Researcher: A cysteine sits among isoleucines and glycines on a helix of this target, a GNAT family N-acetyltransferase from Microbacterium. How does the minibinder meet it?

Target: MTIALSRPSIDLFDSWAAAVAEFEGGHIDGGGIEKGFVPDRAAGEAIVEKAALYATPGAELPEGHVPCDYYWITEGDHVVGFLSFRRELNDHLRRFGGHIGYSVIPTRRREGIVREALRLMLRAAKADGYDRVMLTCDDDNIGSICTIEGAGGELEDVIDAPEAGQPLVRRYWIDVSGTRLAGS

Starting binder: MSKEKAKKLFRELILDNPKRRKHFGENFEDYADDLGLTLDEMLEAMEEEAKEQGKSAEDYLEEFGEFEEKLQ

Modeller: All structures and outcomes here are computed, and none is measured. The cysteine is C146, near I142, G143, I145, E149 and G150. Residues numbered above 100 are the target's, and every mutation is in the binder.

From the binder's first helix, K5 and L9 touch E149, while L13 rests on I142 and I145. From the second, R20 and Y31 meet I142, L35 meets C146, and D30, D33 and D34 form salt bridges with R110 in a target loop. Each candidate is built on the reference, the best design so far, and compared with it.

Researcher: What happens with K5->Q, Y31->F and D34->A together?

Modeller: The candidate is predicted to bind far worse. It has no reliable pose, so the blame cannot be divided. The mutations remove the lysine charge near E149, the tyrosine hydroxyl, and the carboxylate that pairs with R110.

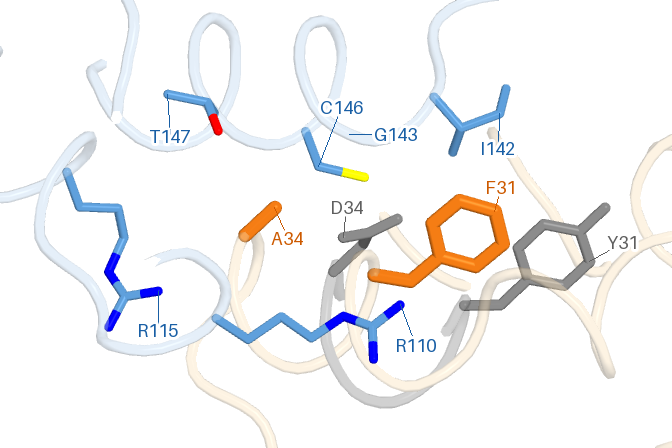
D34->A and Y31->F near target R110, I142 and C146, with old side chains gray, new ones orange and target residues blue. The close-ups each come from a single predicted structure, whose polar contacts are dashed; some don't hold up in repeat predictions, and the text doesn't count them.

Researcher: And D30->A alone?

Modeller: That ranks worse. Alanine keeps the backbone hydrogen bond to R110 but loses the salt bridge and packing. D33 also lets go of R110, and Y31 of I142, suggesting that D30 helps hold the second helix in place.

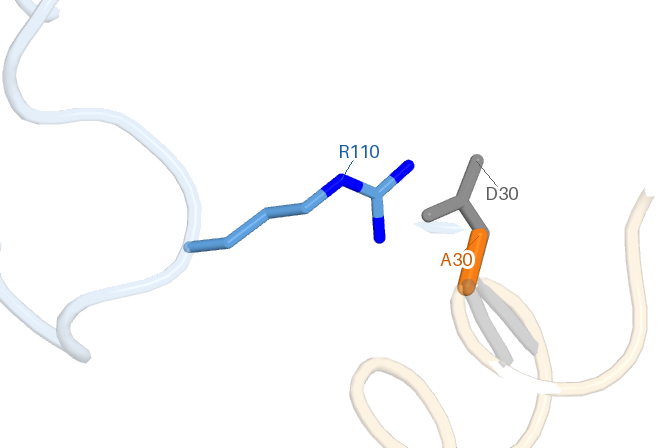
D30->A beside target R110.

Researcher: How does D34->E fare?

Modeller: It is predicted to be very harmful. Aspartate pairs with R110, packs against G143 and C146, and hydrogen-bonds through its backbone to R115. Glutamate keeps the charge but gives no dependable pose, so charge alone appears insufficient here.

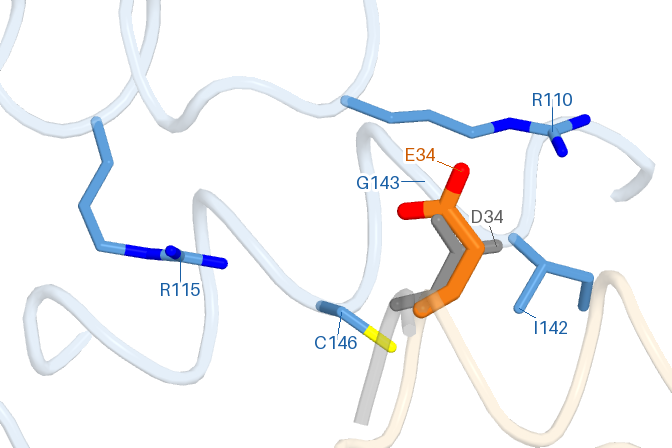
D34->E near target R110, R115, G143 and C146.

Researcher: What about L13->V, D30->S and L35->I?

Modeller: They rank far worse, with no convincing placement. Valine and isoleucine branch close to the backbone and may fit I142, I145 and C146 less well than the leucines. Serine cannot keep the salt bridge to R110. Any of these could contribute.

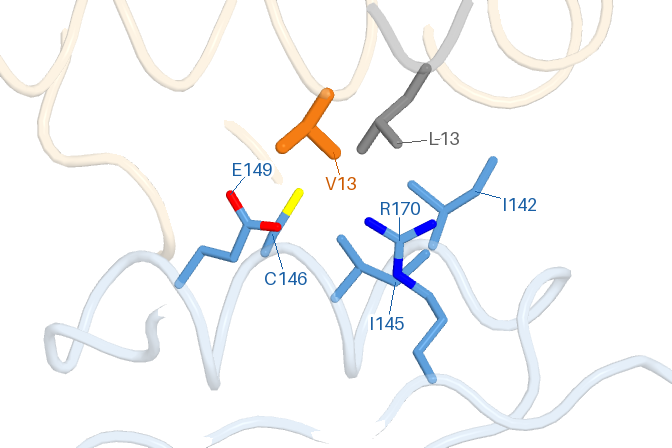
L13->V near target I142, I145 and C146.

Researcher: Suppose the mutations are D34->Q, D40->E and S56->D.

Modeller: This candidate is predicted to bind much worse, and its pose is uncertain. D40 in the third helix and S56 in a loop have no steady target contact. Losing the D34 salt bridge is the natural suspect, though it is not isolated here.

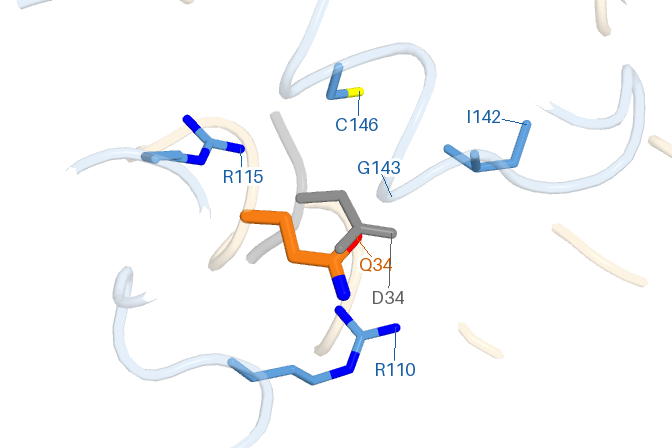
D34->Q laid onto the earlier design's pose, near target R110, R115 and C146.

Researcher: What does H23->E do?

Modeller: It ranks better and becomes the reference. Neither side chain holds a steady target contact from this spot in the second helix, and D33 loses its salt bridge to R110. The contacts do not explain the gain.

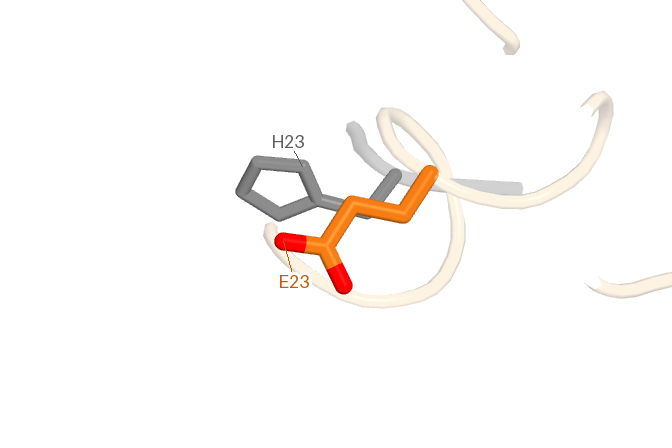
H23->E, with no target residue close enough to draw.

Researcher: With E23 in place, what about N17->R?

Modeller: The mutation is predicted to be strongly harmful. N17, in the loop between the first two helices, has no lasting target contact, and the arginine version finds no reliable pose. Placing another positive charge near the binder's R20 might matter, but that is conjecture.

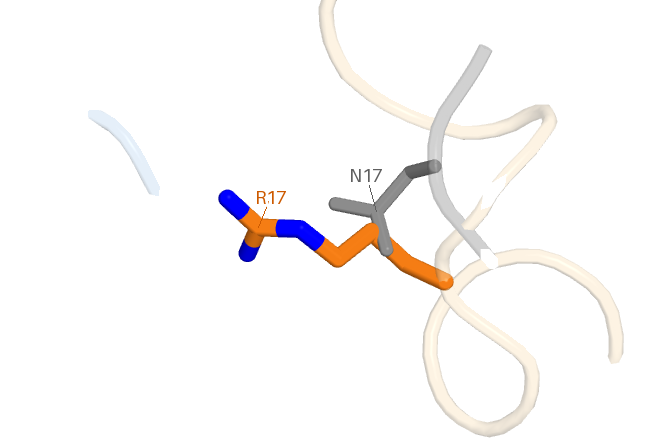
N17->R, with no target residue near enough to be shown.

Researcher: And D34->Q by itself?

Modeller: It ranks far worse. Glutamine packs against R110 and I142 and hydrogen-bonds to the G143 backbone, but the salt bridge to R110 and the backbone bond to R115 disappear. L13 also stops packing on I142, and D30 on R110. The new contacts apparently fail to compensate.

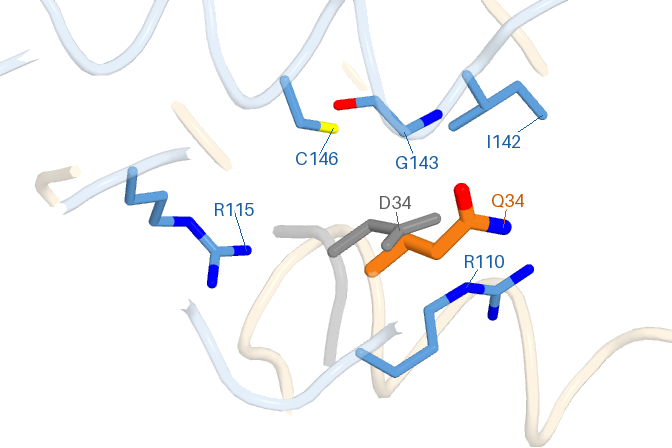
D34->Q among target R110, R115, I142 and G143.

Researcher: How do L9->H, L13->T and L35->W come out?

Modeller: Together they are predicted to bind far worse, and no pose is trustworthy. The leucines cover E149, I142, I145 and C146. Making two more polar and the third much bulkier plausibly spoils that nonpolar fit.

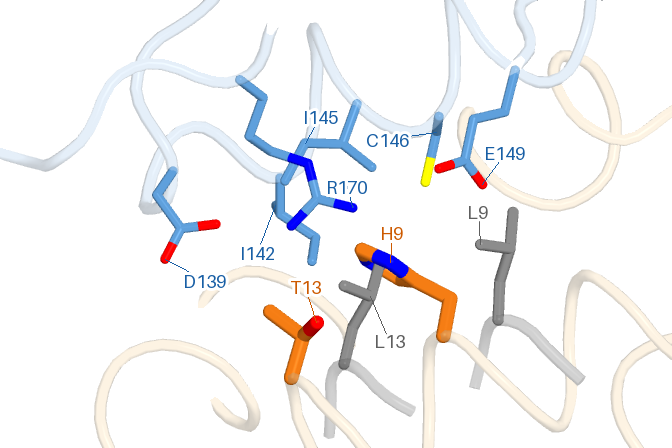
L13->T and L9->H facing target I142, I145, C146 and E149.

Researcher: Take K5->R, L13->N and D34->W.

Modeller: This set ranks much worse, without a settled pose. Arginine could in principle keep the salt bridge that K5 now makes with E149. Asparagine seems a poor partner for I142 and I145, and tryptophan removes the charge facing R110, but their effects are entangled.

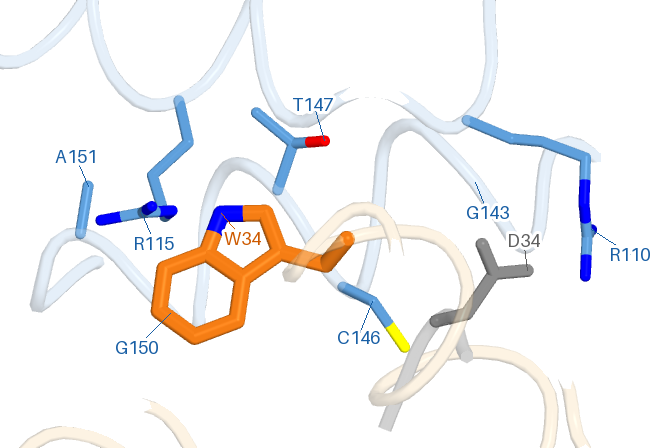
D34->W near target R110, R115, C146 and T147.

Researcher: What if D34->W is the only mutation?

Modeller: It is predicted to be harmless, ranking about the same, and the reference stays. Tryptophan gives up the bonds to R110 and R115 and lies across I142, G143 and C146, while L13 loses its packing on I142 and D30 on R110. The broad ring may make up for these losses. Position 34 therefore needs neither a charge nor a small side chain in every case, and suspicion for the previous candidate shifts toward its other mutations.

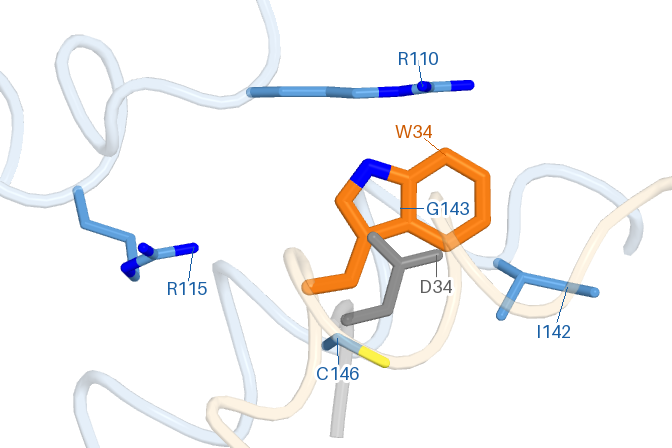
D34->W against target I142, G143 and C146.

Researcher: What comes of K5->I, D34->G and A50->M?

Modeller: The candidate is predicted to bind better, and all three mutations carry forward. The pose shifts. I5 still packs against E149, while K8 takes over the salt bridge, and L9 gains I145 and C146. G34 only grazes R115, C146, T147 and G150, and M50 in the third helix has no steady target contact. Removing the side chain at 34 may let the helices settle differently, though this candidate cannot assign the credit.

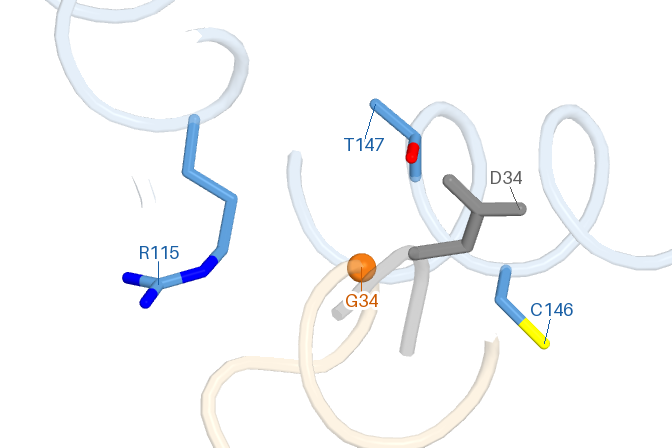
D34->G near target R115, C146 and T147, with the old binder laid onto the new pose.

Researcher: On this reference, what about G34->Q?

Modeller: It ranks worse. Glutamine packs against G143 and C146, and I14 gains contact with I142, but D30 loses a salt bridge to R109. Filling this space seems to disturb the neighbouring charge pair.

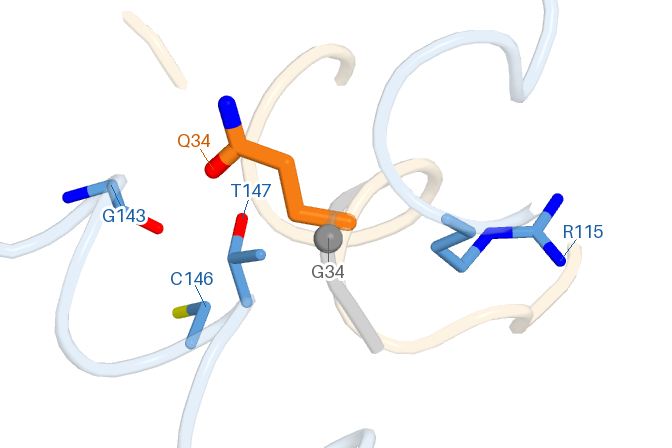
G34->Q near target R115, G143, C146 and T147.

Researcher: And L13->I, I14->L and R20->Y?

Modeller: That combination is predicted to be very harmful. I13 keeps the contacts with I142 and I145, while L14 loses a faint touch on I142. Y20 still packs against I142 but drops the salt bridge and hydrogen bond to D139. Leaving D139 without that partner is a plausible cause, although the other mutations may share the blame.

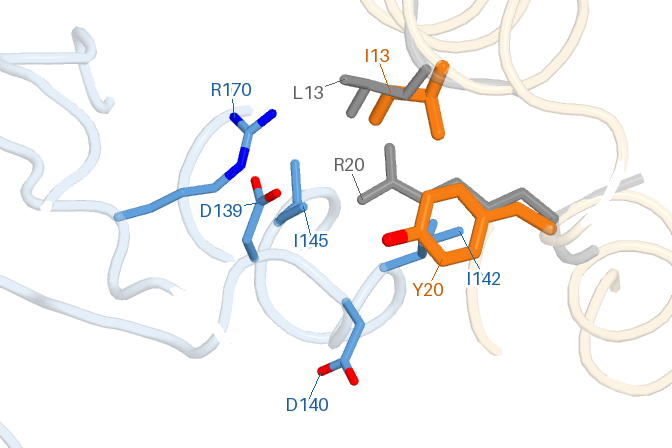
R20->Y and L13->I near target D139, I142 and I145.

Researcher: How about K8->R, N17->R and R20->N?

Modeller: This candidate ranks better and is the new reference. R8 preserves the salt bridge to E149. N20 keeps the packing on I142 and releases D139, which R17 now pairs with, despite lying near the positive R170. N17->R was predicted to be harmful on its own earlier, so its value appears to depend on context, perhaps the departure of R20 or the shifted pose.

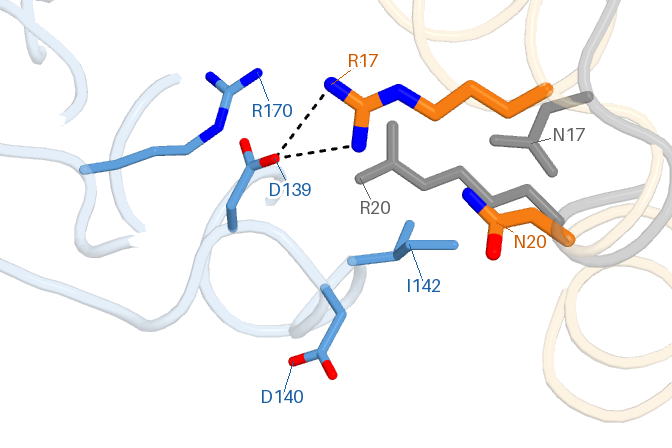
R20->N and N17->R near target D139, I142 and R170.

Researcher: What is the result of L9->Q, E23->A and Y31->M?

Modeller: They are predicted to bind far worse. Q9 keeps C146 and hydrogen-bonds to E149 but loses I145. M31 holds I142 and C146 without the tyrosine's contact with G143, and A23 no longer brushes D140 and I142. R17 gains a hydrogen bond to the D139 backbone, yet the I5 packing on E149, the D30 packing on R110 and the D33 salt bridge to R115 all go. The added polar bonds seem a poor exchange.

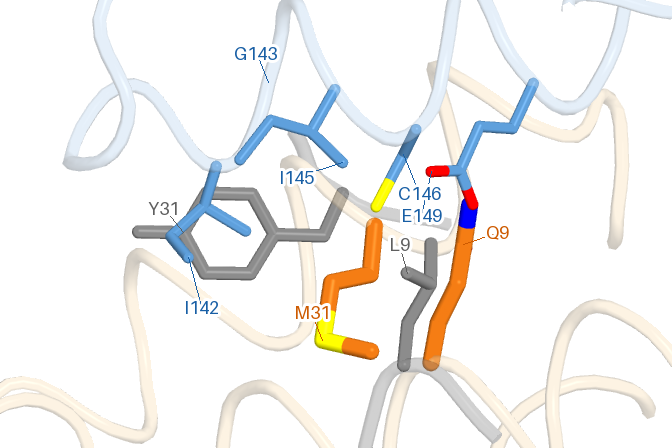
L9->Q and Y31->M facing target I142, G143, I145, C146 and E149.

Researcher: And with L9->N, R17->L and Y31->V?

Modeller: The design ranks far worse and has no dependable pose. Asparagine and valine offer less nonpolar surface to the target helix around C146, and leucine cannot form a salt bridge with D139. Their separate costs are unknown.

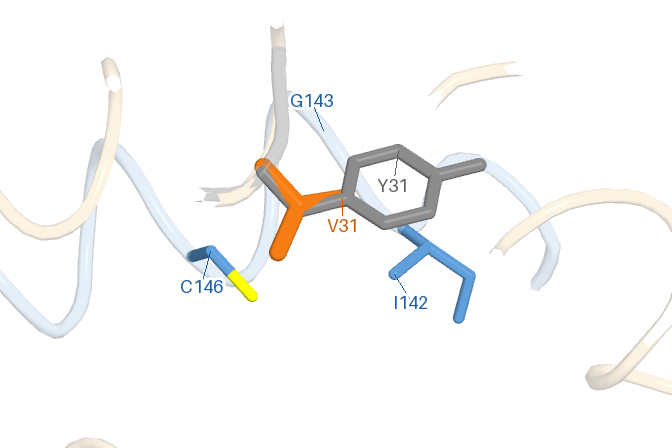
Y31->V near target I142, G143 and C146.

Researcher: What does G34->D do?

Modeller: Restoring aspartate is predicted to be harmful. It packs against G143, C146 and T147 without recovering its original salt bridge to R110, so it may crowd a charge against the helix with no partner. This single mutation supports glycine over aspartate in the present design.

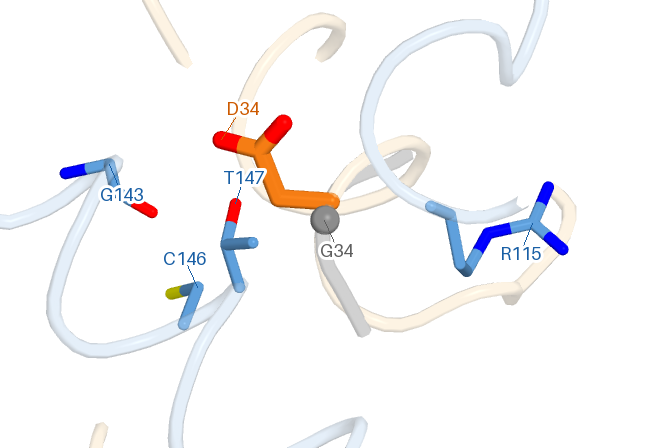
G34->D near target R115, G143, C146 and T147.

Researcher: Which design is best overall?

Modeller: The one carrying K5->I, K8->R, N17->R, R20->N, H23->E, D34->G and A50->M. It ranks far better than the start, and its predicted interface is confident.

Final binder: MSKEIAKRLFRELILDRPKNRKEFGENFEDYADGLGLTLDEMLEAMEEEMKEQGKSAEDYLEEFGEFEEKLQ

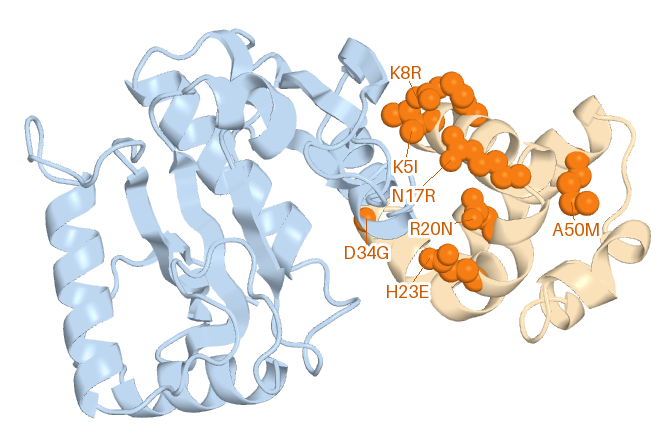
The whole final complex, with the target pale blue, the binder pale orange and side chains that differ from the start as orange spheres.

Researcher: What does this target want from a binder?

Modeller: The predictions favor nonpolar cover over its helix, with complementary charges around the edge. L9, L13, Y31 and L35 cover I142, G143, I145 and C146, with I5 against E149 and N20 against I142. Shorter or more polar replacements in that patch look risky, although they appear only in combinations.

At the edge, the predictions favor positive side chains at 8 for E149 and at 17 for D139, the latter in a design without R20. Acidic E29, D30 and D33 meet the target's R109, R110 and R115, with D30 supported by a single mutation. E23 is also favored, for unclear reasons.

At position 34, glycine is preferred in the final pose, while tryptophan is tolerated in the earlier one. The predictions argue against glutamine there in either pose, glutamate in the earlier one and aspartate in the final one. They also argue against adding contacts at the expense of the surrounding packing and salt bridges.